Changing a minibinder against a Kitasatospora Ig-like protein

The target is an Ig-like domain-containing protein from Kitasatospora.

Target sequence: MRRISTALTALAATAATLLPASAGAADFGRPGAAADPNPNFAVDCATTGGGVQQTESWLFKPAPSTDGRSVSATHRTSYRGCSGSAKSTLNQNAPVTWNSSCTDPFPDSTTETVTYTWDTGDTTTVNFDKVTVTKEAGGNVIRFRMKSTGTVTAGSGVGKAVTRNTLFDPVGSGCDKDSTEVFGVTADFTIG

The starting binder, of 63 residues: MVEELGFDLDNSELVWSYFKSYPKDDSYVYVYRDLDDEERRLLVFIAVYNSGTIEIEADLWEP

The predicted pose of the binder on its target:
């Protein structure tokens, strides 16, 4: 996974292009500063605007169905602009399987383990021992609030508490398809 | 920019967008699917500040 950042001033001069070029080519796959775990590792990844947009998705194969069917679900994360020990992470979990319907695409209660790789080279393996999903009505749609709590079990920050709070869009027109991806915005994510 | 990530916008499809207005900026997210690899996604993050500054960042999700 790779990142590029560019800042442009819309009405001023030249915003030159830039940048991310400076970041992109070298970042992914590069061995880095990840040698020793940082026991004091802590981050706060709230969605605050200003280029700080925390995004997650679940890629379903096949998509959830009207009556429910077994799906393979892959969880993806892009956190950026975090504060604390690191600024960003890009992550994709190994697929997991559950029975998924278009009105109830996520289990009401489950667990999840994620190993995050941070821009510093730190890794944090988190065991979310409580993942709960509730429906939230708003406008003309039902969205899914996924709240997760857990603990860092390996890497930097072992023993620290972790919370994650993400609001996912409905399956919508992806229902019954060969695949679909359900996106959400993470209101907050903290370690420590 | 996006070509530096190896993603061809001309061979892609917009699959998600998000907008929210904050006190200091309007924030947008656009997610594109690669038409040749259904698991690849380009995420484009745009912040338009009240000052007129625009920030653009991108991430590539791939298997």
């Amino acid at each position: 996974m790779r990142r590029i950042s560019t800042a442009l001033t819309a009405l001023a001069a030249t915003a030159a292009t830039l940048l991310p070029a400076s970041a992109g080519a070298a970042d992914f796959g590069r061995p880095g500063a990840a040698a020793d775990p940082n026991p004091n590792f802590a981050v706060d990844c709230a969605t605050t605007g200003g280029g700080v947009q925390q995004t997650e998705s679940w890629l379903f194969k096949p998509a959830p169905s009207t009556d429910g069917r077994s799906v393979s679900a892959t969880h993806r994360t892009s956190y950026r602009g975090c504060s604390g020990s690191a600024k960003s992470t890009l992550n994709q979990n190994a697929p997991v399987t559950w029975n998924s319907s278009c009105t109830d695409p996520f289990p009401d209660s489950t667990t999840e383990t994620v190993t995050y790789t941070w821009d510093t080279g730190d890794t944090t393996t988190v065991n979310f021992d409580k993942v709960t999903v509730t429906k939230e009505a708003g406008g003309n749609v039902i969205r899914f609030r996924m709240k997760s709590t857990g603990t860092v079990t390996a890497g930097s920050g072992v023993g620290k508490a972790v919370t994650r709070n993400t609001l996912f869009d409905p399956v919508g027109s992806g229902c019954d398809k060969d695949s679909t991806e359900v996106f959400g915005v993470t209101a907050d994510f903290t370690i420590g | 920019m996006v070509e530096e990530l190896g993603f061809d916008l001309d061979n892609s499809e917009l699959v998600w967008s998000y907008f929210k207005s904050y006190p200091k900026d309007d924030s947008y997210v656009y997610v594109y699917r690669d038409l040749d690899d259904e698991e690849r996604r380009l995420l484009v993050f745009i912040a338009v500040y009240n000052s007129g500054t625009i920030e653009i960042e991108a991430d590539l999700w791939e298997p």

The site is mostly strand, with hydrophobic patches at the target's Leu90, Phe183 and Val185 among charged residues such as Lys61, Arg80 and Asp169. All structures and binding effects here are computed and would need experimental confirmation.

1. Are E38D, E39Q and E62R predicted to help binding, hinder it, or neither? Result: A large hindrance. The binder's Glu38 and Glu39 originally form salt bridges with the target's Lys61, and Glu62 lies near the target's Arg2. Removing negative charge beside these basic residues may be costly, but the variant has no reliable pose to check this against.

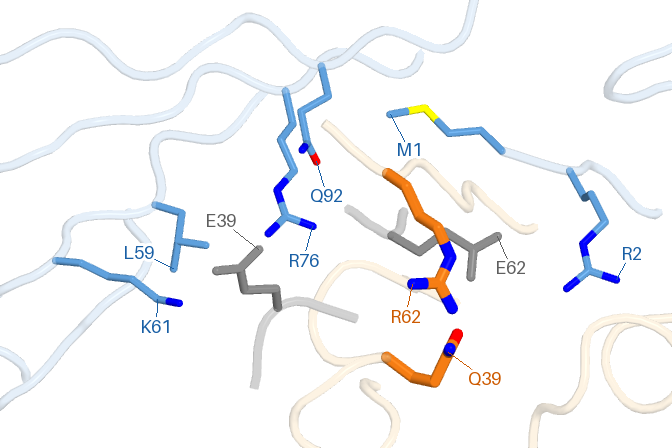
E62R and E39Q, overlaid on the earlier pose near the target's Arg2 and Lys61, with old side chains gray, new ones orange and target residues blue. Each close-up shows one of several predicted models, with close polar atoms joined by dashes; the discussion ignores those that don't recur across predictions.

2. Do Y18F and P63I weaken or strengthen the modelled association? Result: They weaken it. On the binder's first strand, Phe18 keeps the tyrosine's contact with the target's Val185 and adds Gln53, while position 63 remains peripheral. The pose shifts, and the binder's Asp25 loses its hydrogen bond to the target's Gly50. Neither change can be singled out.

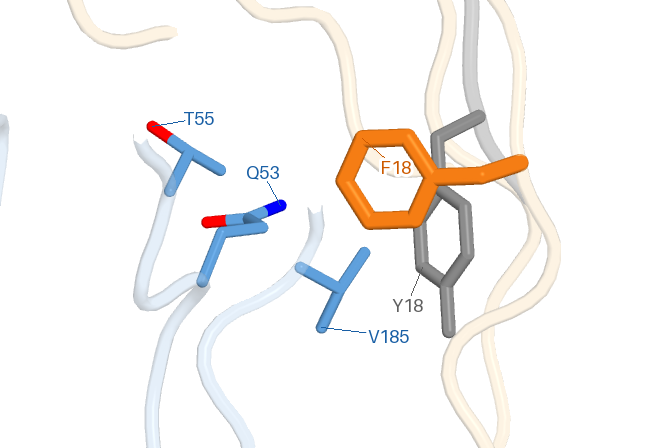
Y18F beside the target's Gln53, Thr55 and Val185.

3. Do Y18R and A58Y confer better predicted recognition? Result: Yes, recognition improves, and both enter the working design. In a shifted pose, the binder's Arg18 retains the target's Val185, gains a backbone hydrogen bond to Gln53 and forms a salt bridge with Asp169. That pairing may outweigh repulsion from the target's nearby Arg143. The binder's Tyr58 only grazes the target, though it could also contribute.

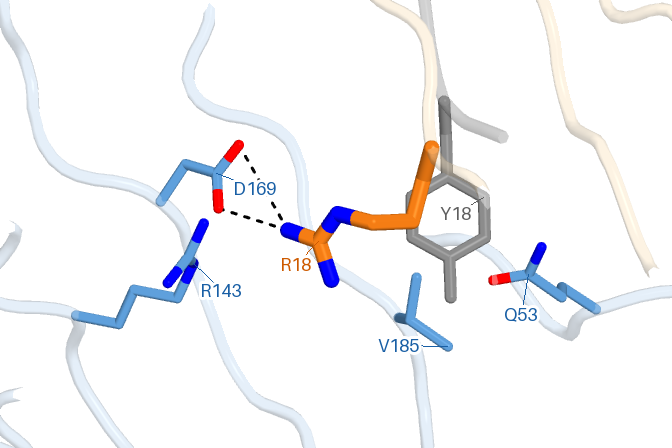
Y18R among the target's Gln53, Arg143, Asp169 and Val185.

4. What is the computed verdict on S21P and D59E? Result: A hindrance. On the binder's fourth strand, Glu59 keeps the aspartate's bonds to the target's Ser78 and Arg80 and reaches Arg3, but leaves Leu90 as the pose shifts. The longer acid may fit less well, or Pro21, which has no lasting target contact, may strain the binder's first strand.

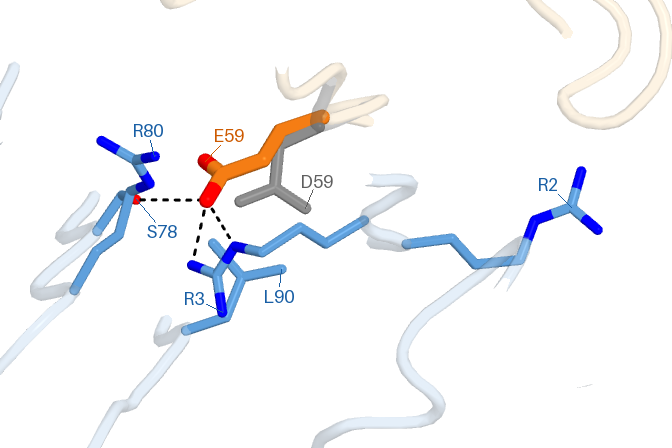
D59E near the target's Arg3, Ser78, Arg80 and Leu90, with the old binder overlaid on the new pose.

5. Do D26P and V31Y weaken or strengthen the predicted association? Result: They weaken it. Both sit in the binder's second strand, where position 26 has no stable target contact. Val31 rests against the target's Phe183, whereas Tyr31 merely brushes Thr55 in a shifted pose. The ring may be too bulky, although proline could also distort the strand.

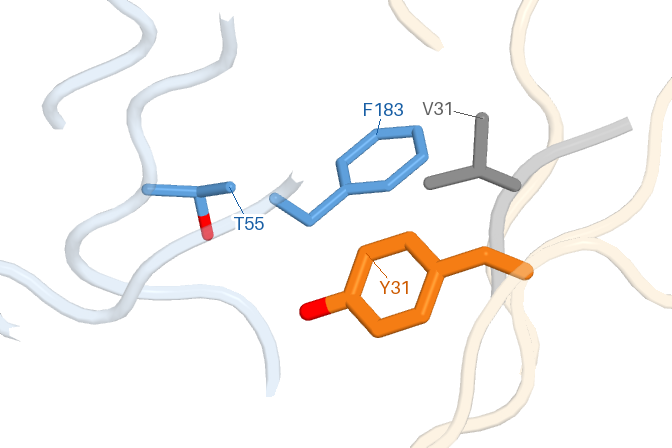
V31Y near the target's Thr55 and Phe183.

6. Is recognition expected to improve with S17Q, D25A and E39D? Result: Yes, and all three join the working design. The binder's loop residue Asp39 preserves the salt bridge to the target's Lys61 and the backbone hydrogen bond to Arg76. The binder's Ala25 gives up a hydrogen bond to the target's Gly51, and position 17 stays off the interface. These contacts do not explain the gain.

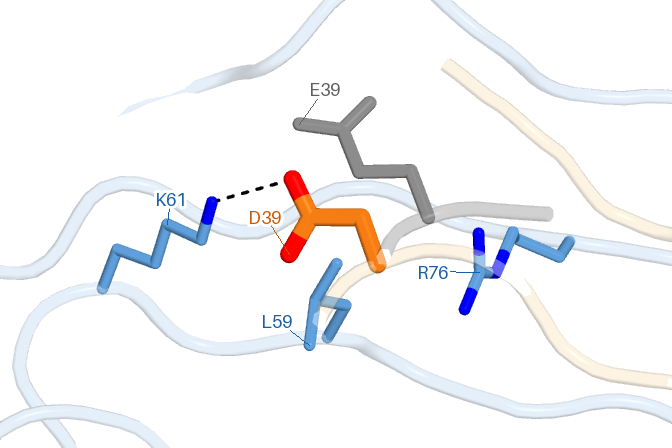
E39D beside the target's Leu59, Lys61 and Arg76.

7. Would M1N, L5E and W61T help or hinder binding in the model? Result: They hinder it. The binder's Trp61 spreads across the target's Arg76, Thr77, Leu90 and Phe183, a surface that little Thr61 hardly reaches. In the binder's opening loop, position 1 stays uninvolved, while Glu5 loses leucine's packing against the target's Ile4. Both hydrophobic losses plausibly matter.

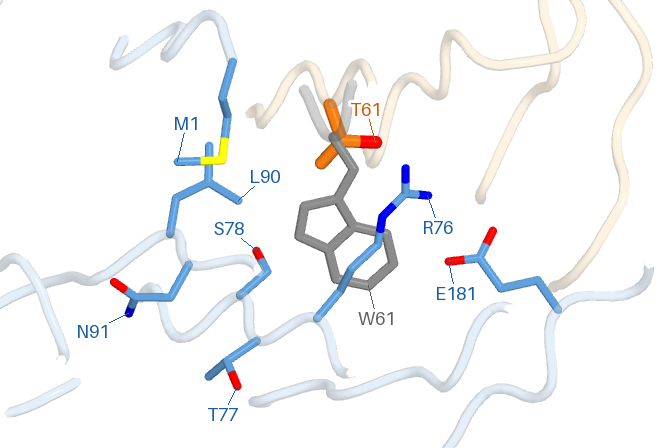
W61T near the target's Arg76, Thr77 and Leu90.

8. Does the variant with W16N and V31I weaken or strengthen the computed association? Result: It weakens it greatly. The binder's Trp16 covers the target's Thr55, Phe183 and Val185 and hydrogen-bonds to Asp169; Asn16 keeps only Phe183. Since the binder's Ile31 meets that same phenylalanine as valine does, losing the large ring is the likelier cause.

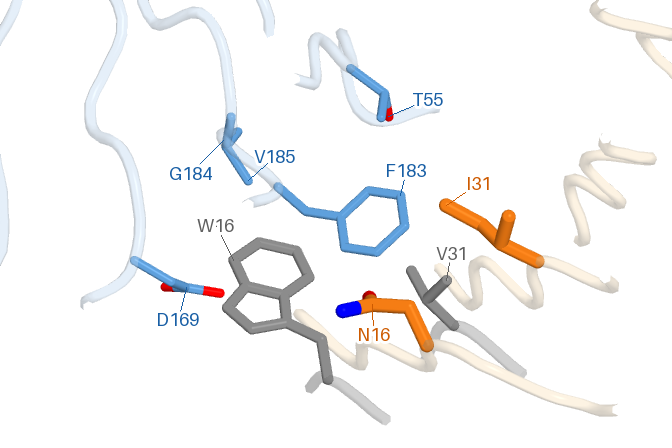
W16N and V31I around the target's Thr55, Asp169, Phe183 and Val185.

9. Do R18Q and E62N improve predicted recognition? Result: No, recognition worsens. The binder's Gln18 still touches the target's Gln53 and Val185 but cannot form the salt bridge to Asp169. Near the binder's end, Asn62 loses glutamate's salt bridge to the target's Arg2. Either loss might account for the decline.

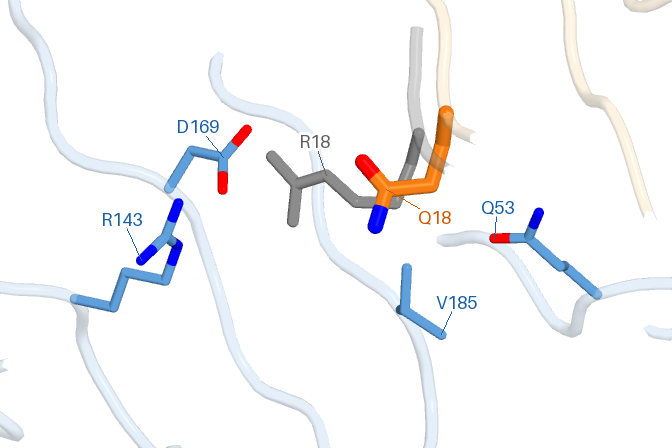
R18Q among the target's Gln53, Arg143, Asp169 and Val185.

10. Are Y28A and R40Y a predicted help or hindrance? Result: A hindrance. Binder position 28 only skims the target's Gln53 before and after, and position 40 makes no consistent contact. The effect may be indirect, through the binder's own sheet: its Asp39 loses the target's Leu59 and Arg76, and its Leu43 loses Thr55.

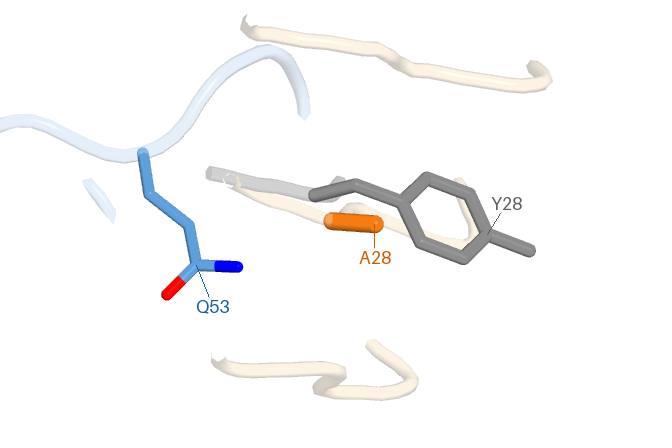
Y28A near the target's Gln53.

11. Do L43I and A47G strengthen or weaken the modelled association? Result: They weaken it sharply. On the binder's third strand, Ile43 loses leucine's contact with the target's Thr55, and Gly47 gives up most of alanine's contact with the target's Gly51 and Val52. Isoleucine branches closer to the backbone and glycine tends to loosen strands, so both may spoil the fit.

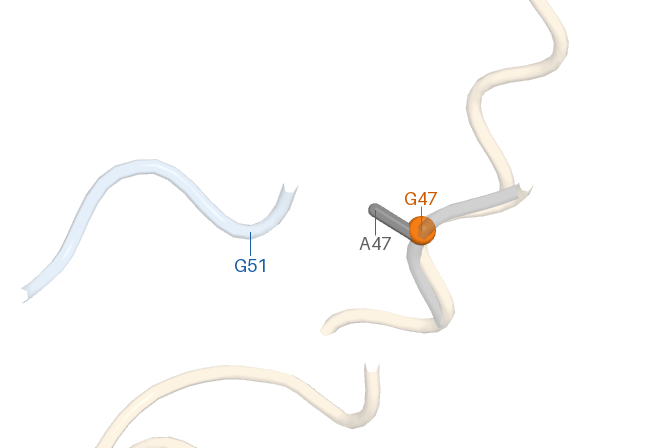
A47G by the target's Gly51, with the old binder overlaid on the new pose.

12. Do R41S and F45S confer better recognition in the model? Result: Yes, and the working design takes both. Binder position 41 trades a salt bridge with the target's Glu181 for a hydrogen bond to Arg76, which arginine probably repels. The binder's Ser45 keeps only Arg80 of phenylalanine's target contacts, while its Arg18 and Lys20 settle against the target's Gln53. Smaller side chains may let this strand sit more comfortably.

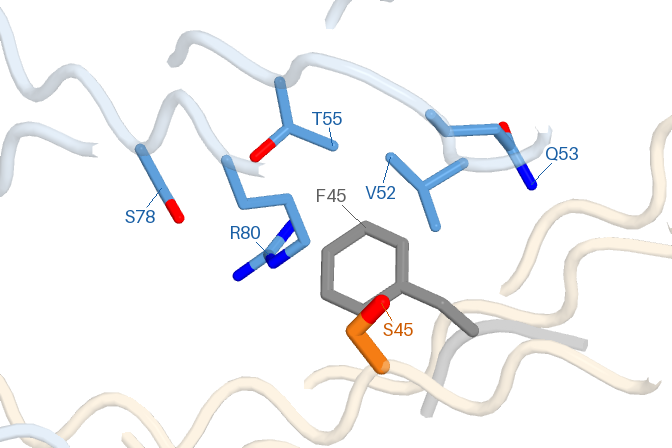
F45S near the target's Val52, Gln53, Thr55 and Arg80.

13. What is the predicted verdict on V31Y, E55D and D59E? Result: A major hindrance. The binder's Tyr31 now keeps the target's Phe183 and hydrogen-bonds to Arg76 and Glu181, but the pose shifts. On the binder's fourth strand, Asp55 loses the target's Ala7, and Glu59 loses the Arg3 salt bridge while retaining Ser78, Arg80 and Leu90. The new hydrogen bonds apparently cannot make up for the altered fit.

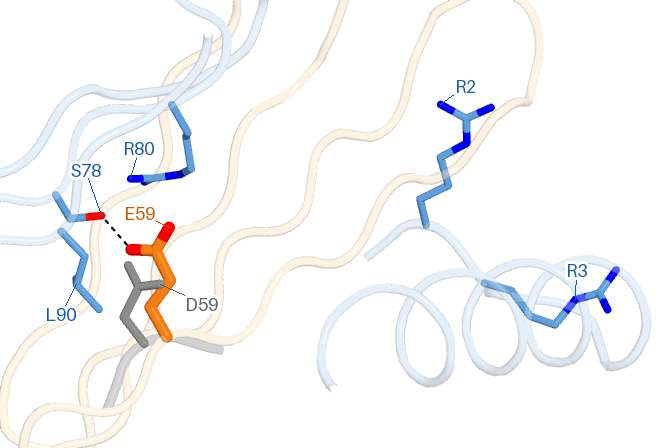
D59E among the target's Arg3, Ser78, Arg80 and Leu90.

14. Is the association expected to weaken or strengthen with L43N and L60E? Result: It weakens. The binder's polar Asn43 scarcely reaches the target's Thr55, again suggesting that leucine suits this spot. The binder's Glu60 keeps the backbone pairing with the target's Arg2, so any cost from that change is not evident in its contacts.

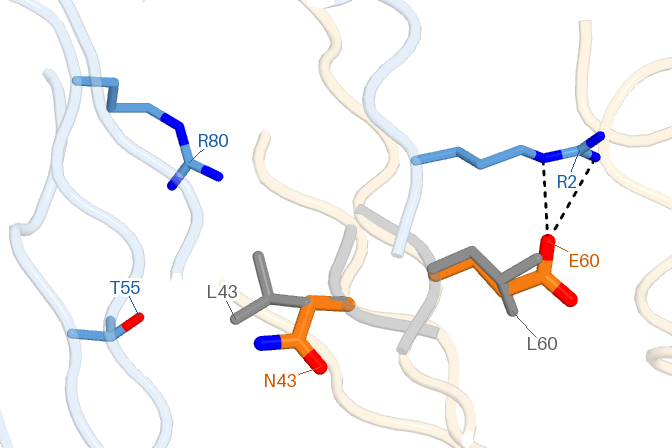
L60E and L43N near the target's Arg2, Thr55 and Arg80.

15. Do Y28Q and D59W improve computed recognition? Result: No, recognition worsens greatly. Binder position 28 remains marginal. The binder's Trp59 lies against the target's Arg3, Arg80, Ser88 and Leu90, but forfeits aspartate's salt bridges to the arginines and its hydrogen bond to Ser78. Bulk seems a poor substitute for a compact acid here.

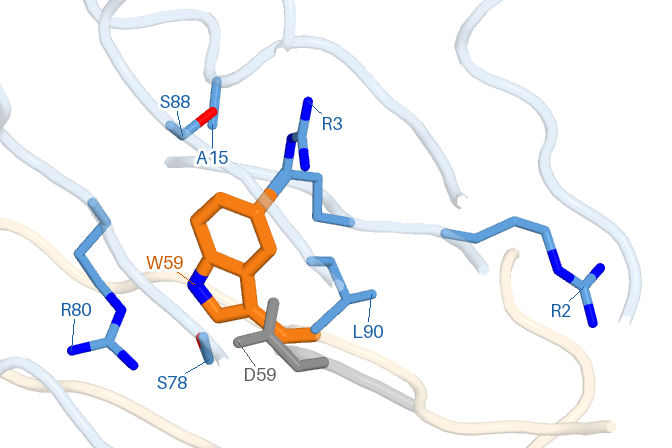
D59W among the target's Arg3, Ser78, Arg80, Ser88 and Leu90.

16. Are R18Y, K24N and D39E predicted to help or hinder? Result: Neither, really, so the working design stands. The binder's Tyr18 loses the salt bridge to the target's Asp169 but escapes the Arg143 repulsion and touches Val185. In the binder's loops, Asn24 adds a hydrogen bond to the target's Gly49, and Glu39 keeps the Lys61 salt bridge. Gains and losses may cancel, so Arg18 does not appear indispensable.

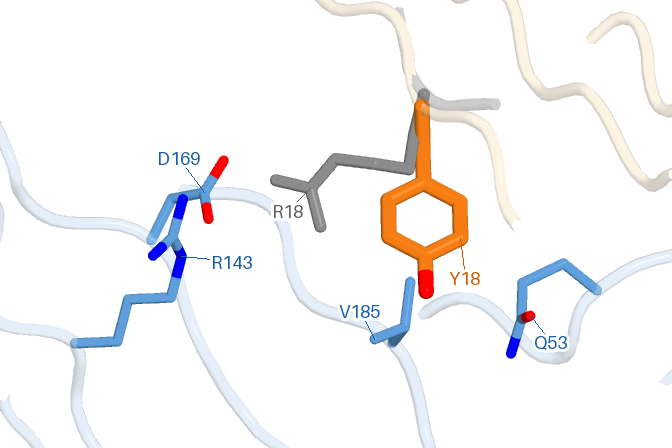
R18Y among the target's Gln53, Arg143, Asp169 and Val185.

17. Do Y58W and W61K weaken or strengthen the predicted association? Result: They weaken it severely. In the working design, the binder's Tyr58 pairs its backbone with the target's Ile4, and Trp61 lies against the target's Met1, Arg76, Thr77, Leu90 and Gln92. Lysine would replace that broad ring with positive charge near the arginine, a plausible problem, but no dependable pose emerges.

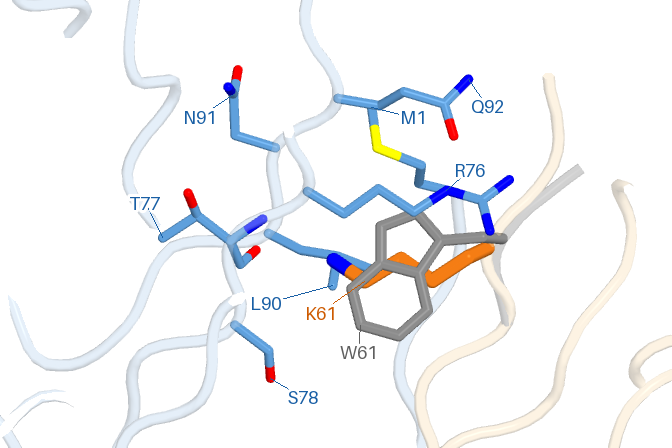
W61K near the target's Arg76, Thr77 and Leu90, with the variant overlaid on the earlier pose.

The best design comes from trial 12 and carries S17Q, Y18R, D25A, E39D, R41S, F45S and A58Y. It has a confidently modelled interface and is predicted to bind far better than the start.

Final sequence: MVEELGFDLDNSELVWQRFKSYPKADSYVYVYRDLDDEDRSLLVSIAVYNSGTIEIEYDLWEP

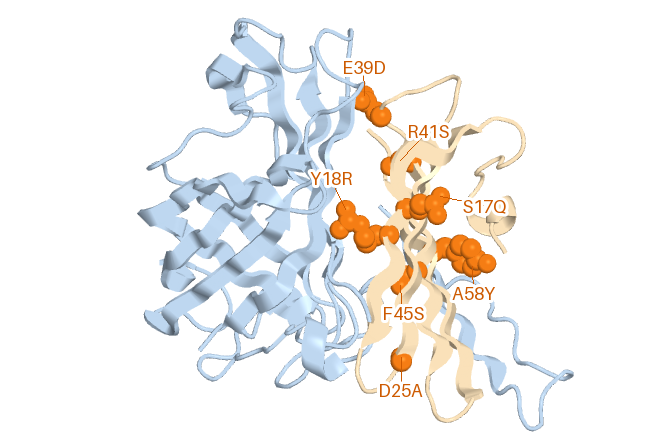
The final complex, with the target pale blue, the binder pale orange and side chains that differ from the start as orange spheres.

What does this target want from a binder? Changes always come in groups here, so preferences at single positions are inferences. The predictions favor a binder strand, positions 52 to 60, whose backbone pairs with the target's Arg2 to Ala10. They favor large aromatic rings at two binder positions: Trp16 over the target's Phe183 and Val185, and Trp61 by its Arg76 and Leu90. The binder's Leu5, Val31 and Leu43 supply smaller hydrophobic contacts with the target's Ile4, Phe183 and Thr55, respectively.

The predictions also favor acids facing the target's basic residues: binder positions 38 and 39 at Lys61, Glu57 and the short Asp59 at Arg3 and Arg80, and Glu62 at Arg2. In the binder, serines at 41 and 45 do well together, and position 18 can carry arginine or, in some company, tyrosine. They argue against replacing either of those tryptophans with a polar residue, enlarging positions 31 or 59, removing those acids, or putting proline or glycine into the binder's strands.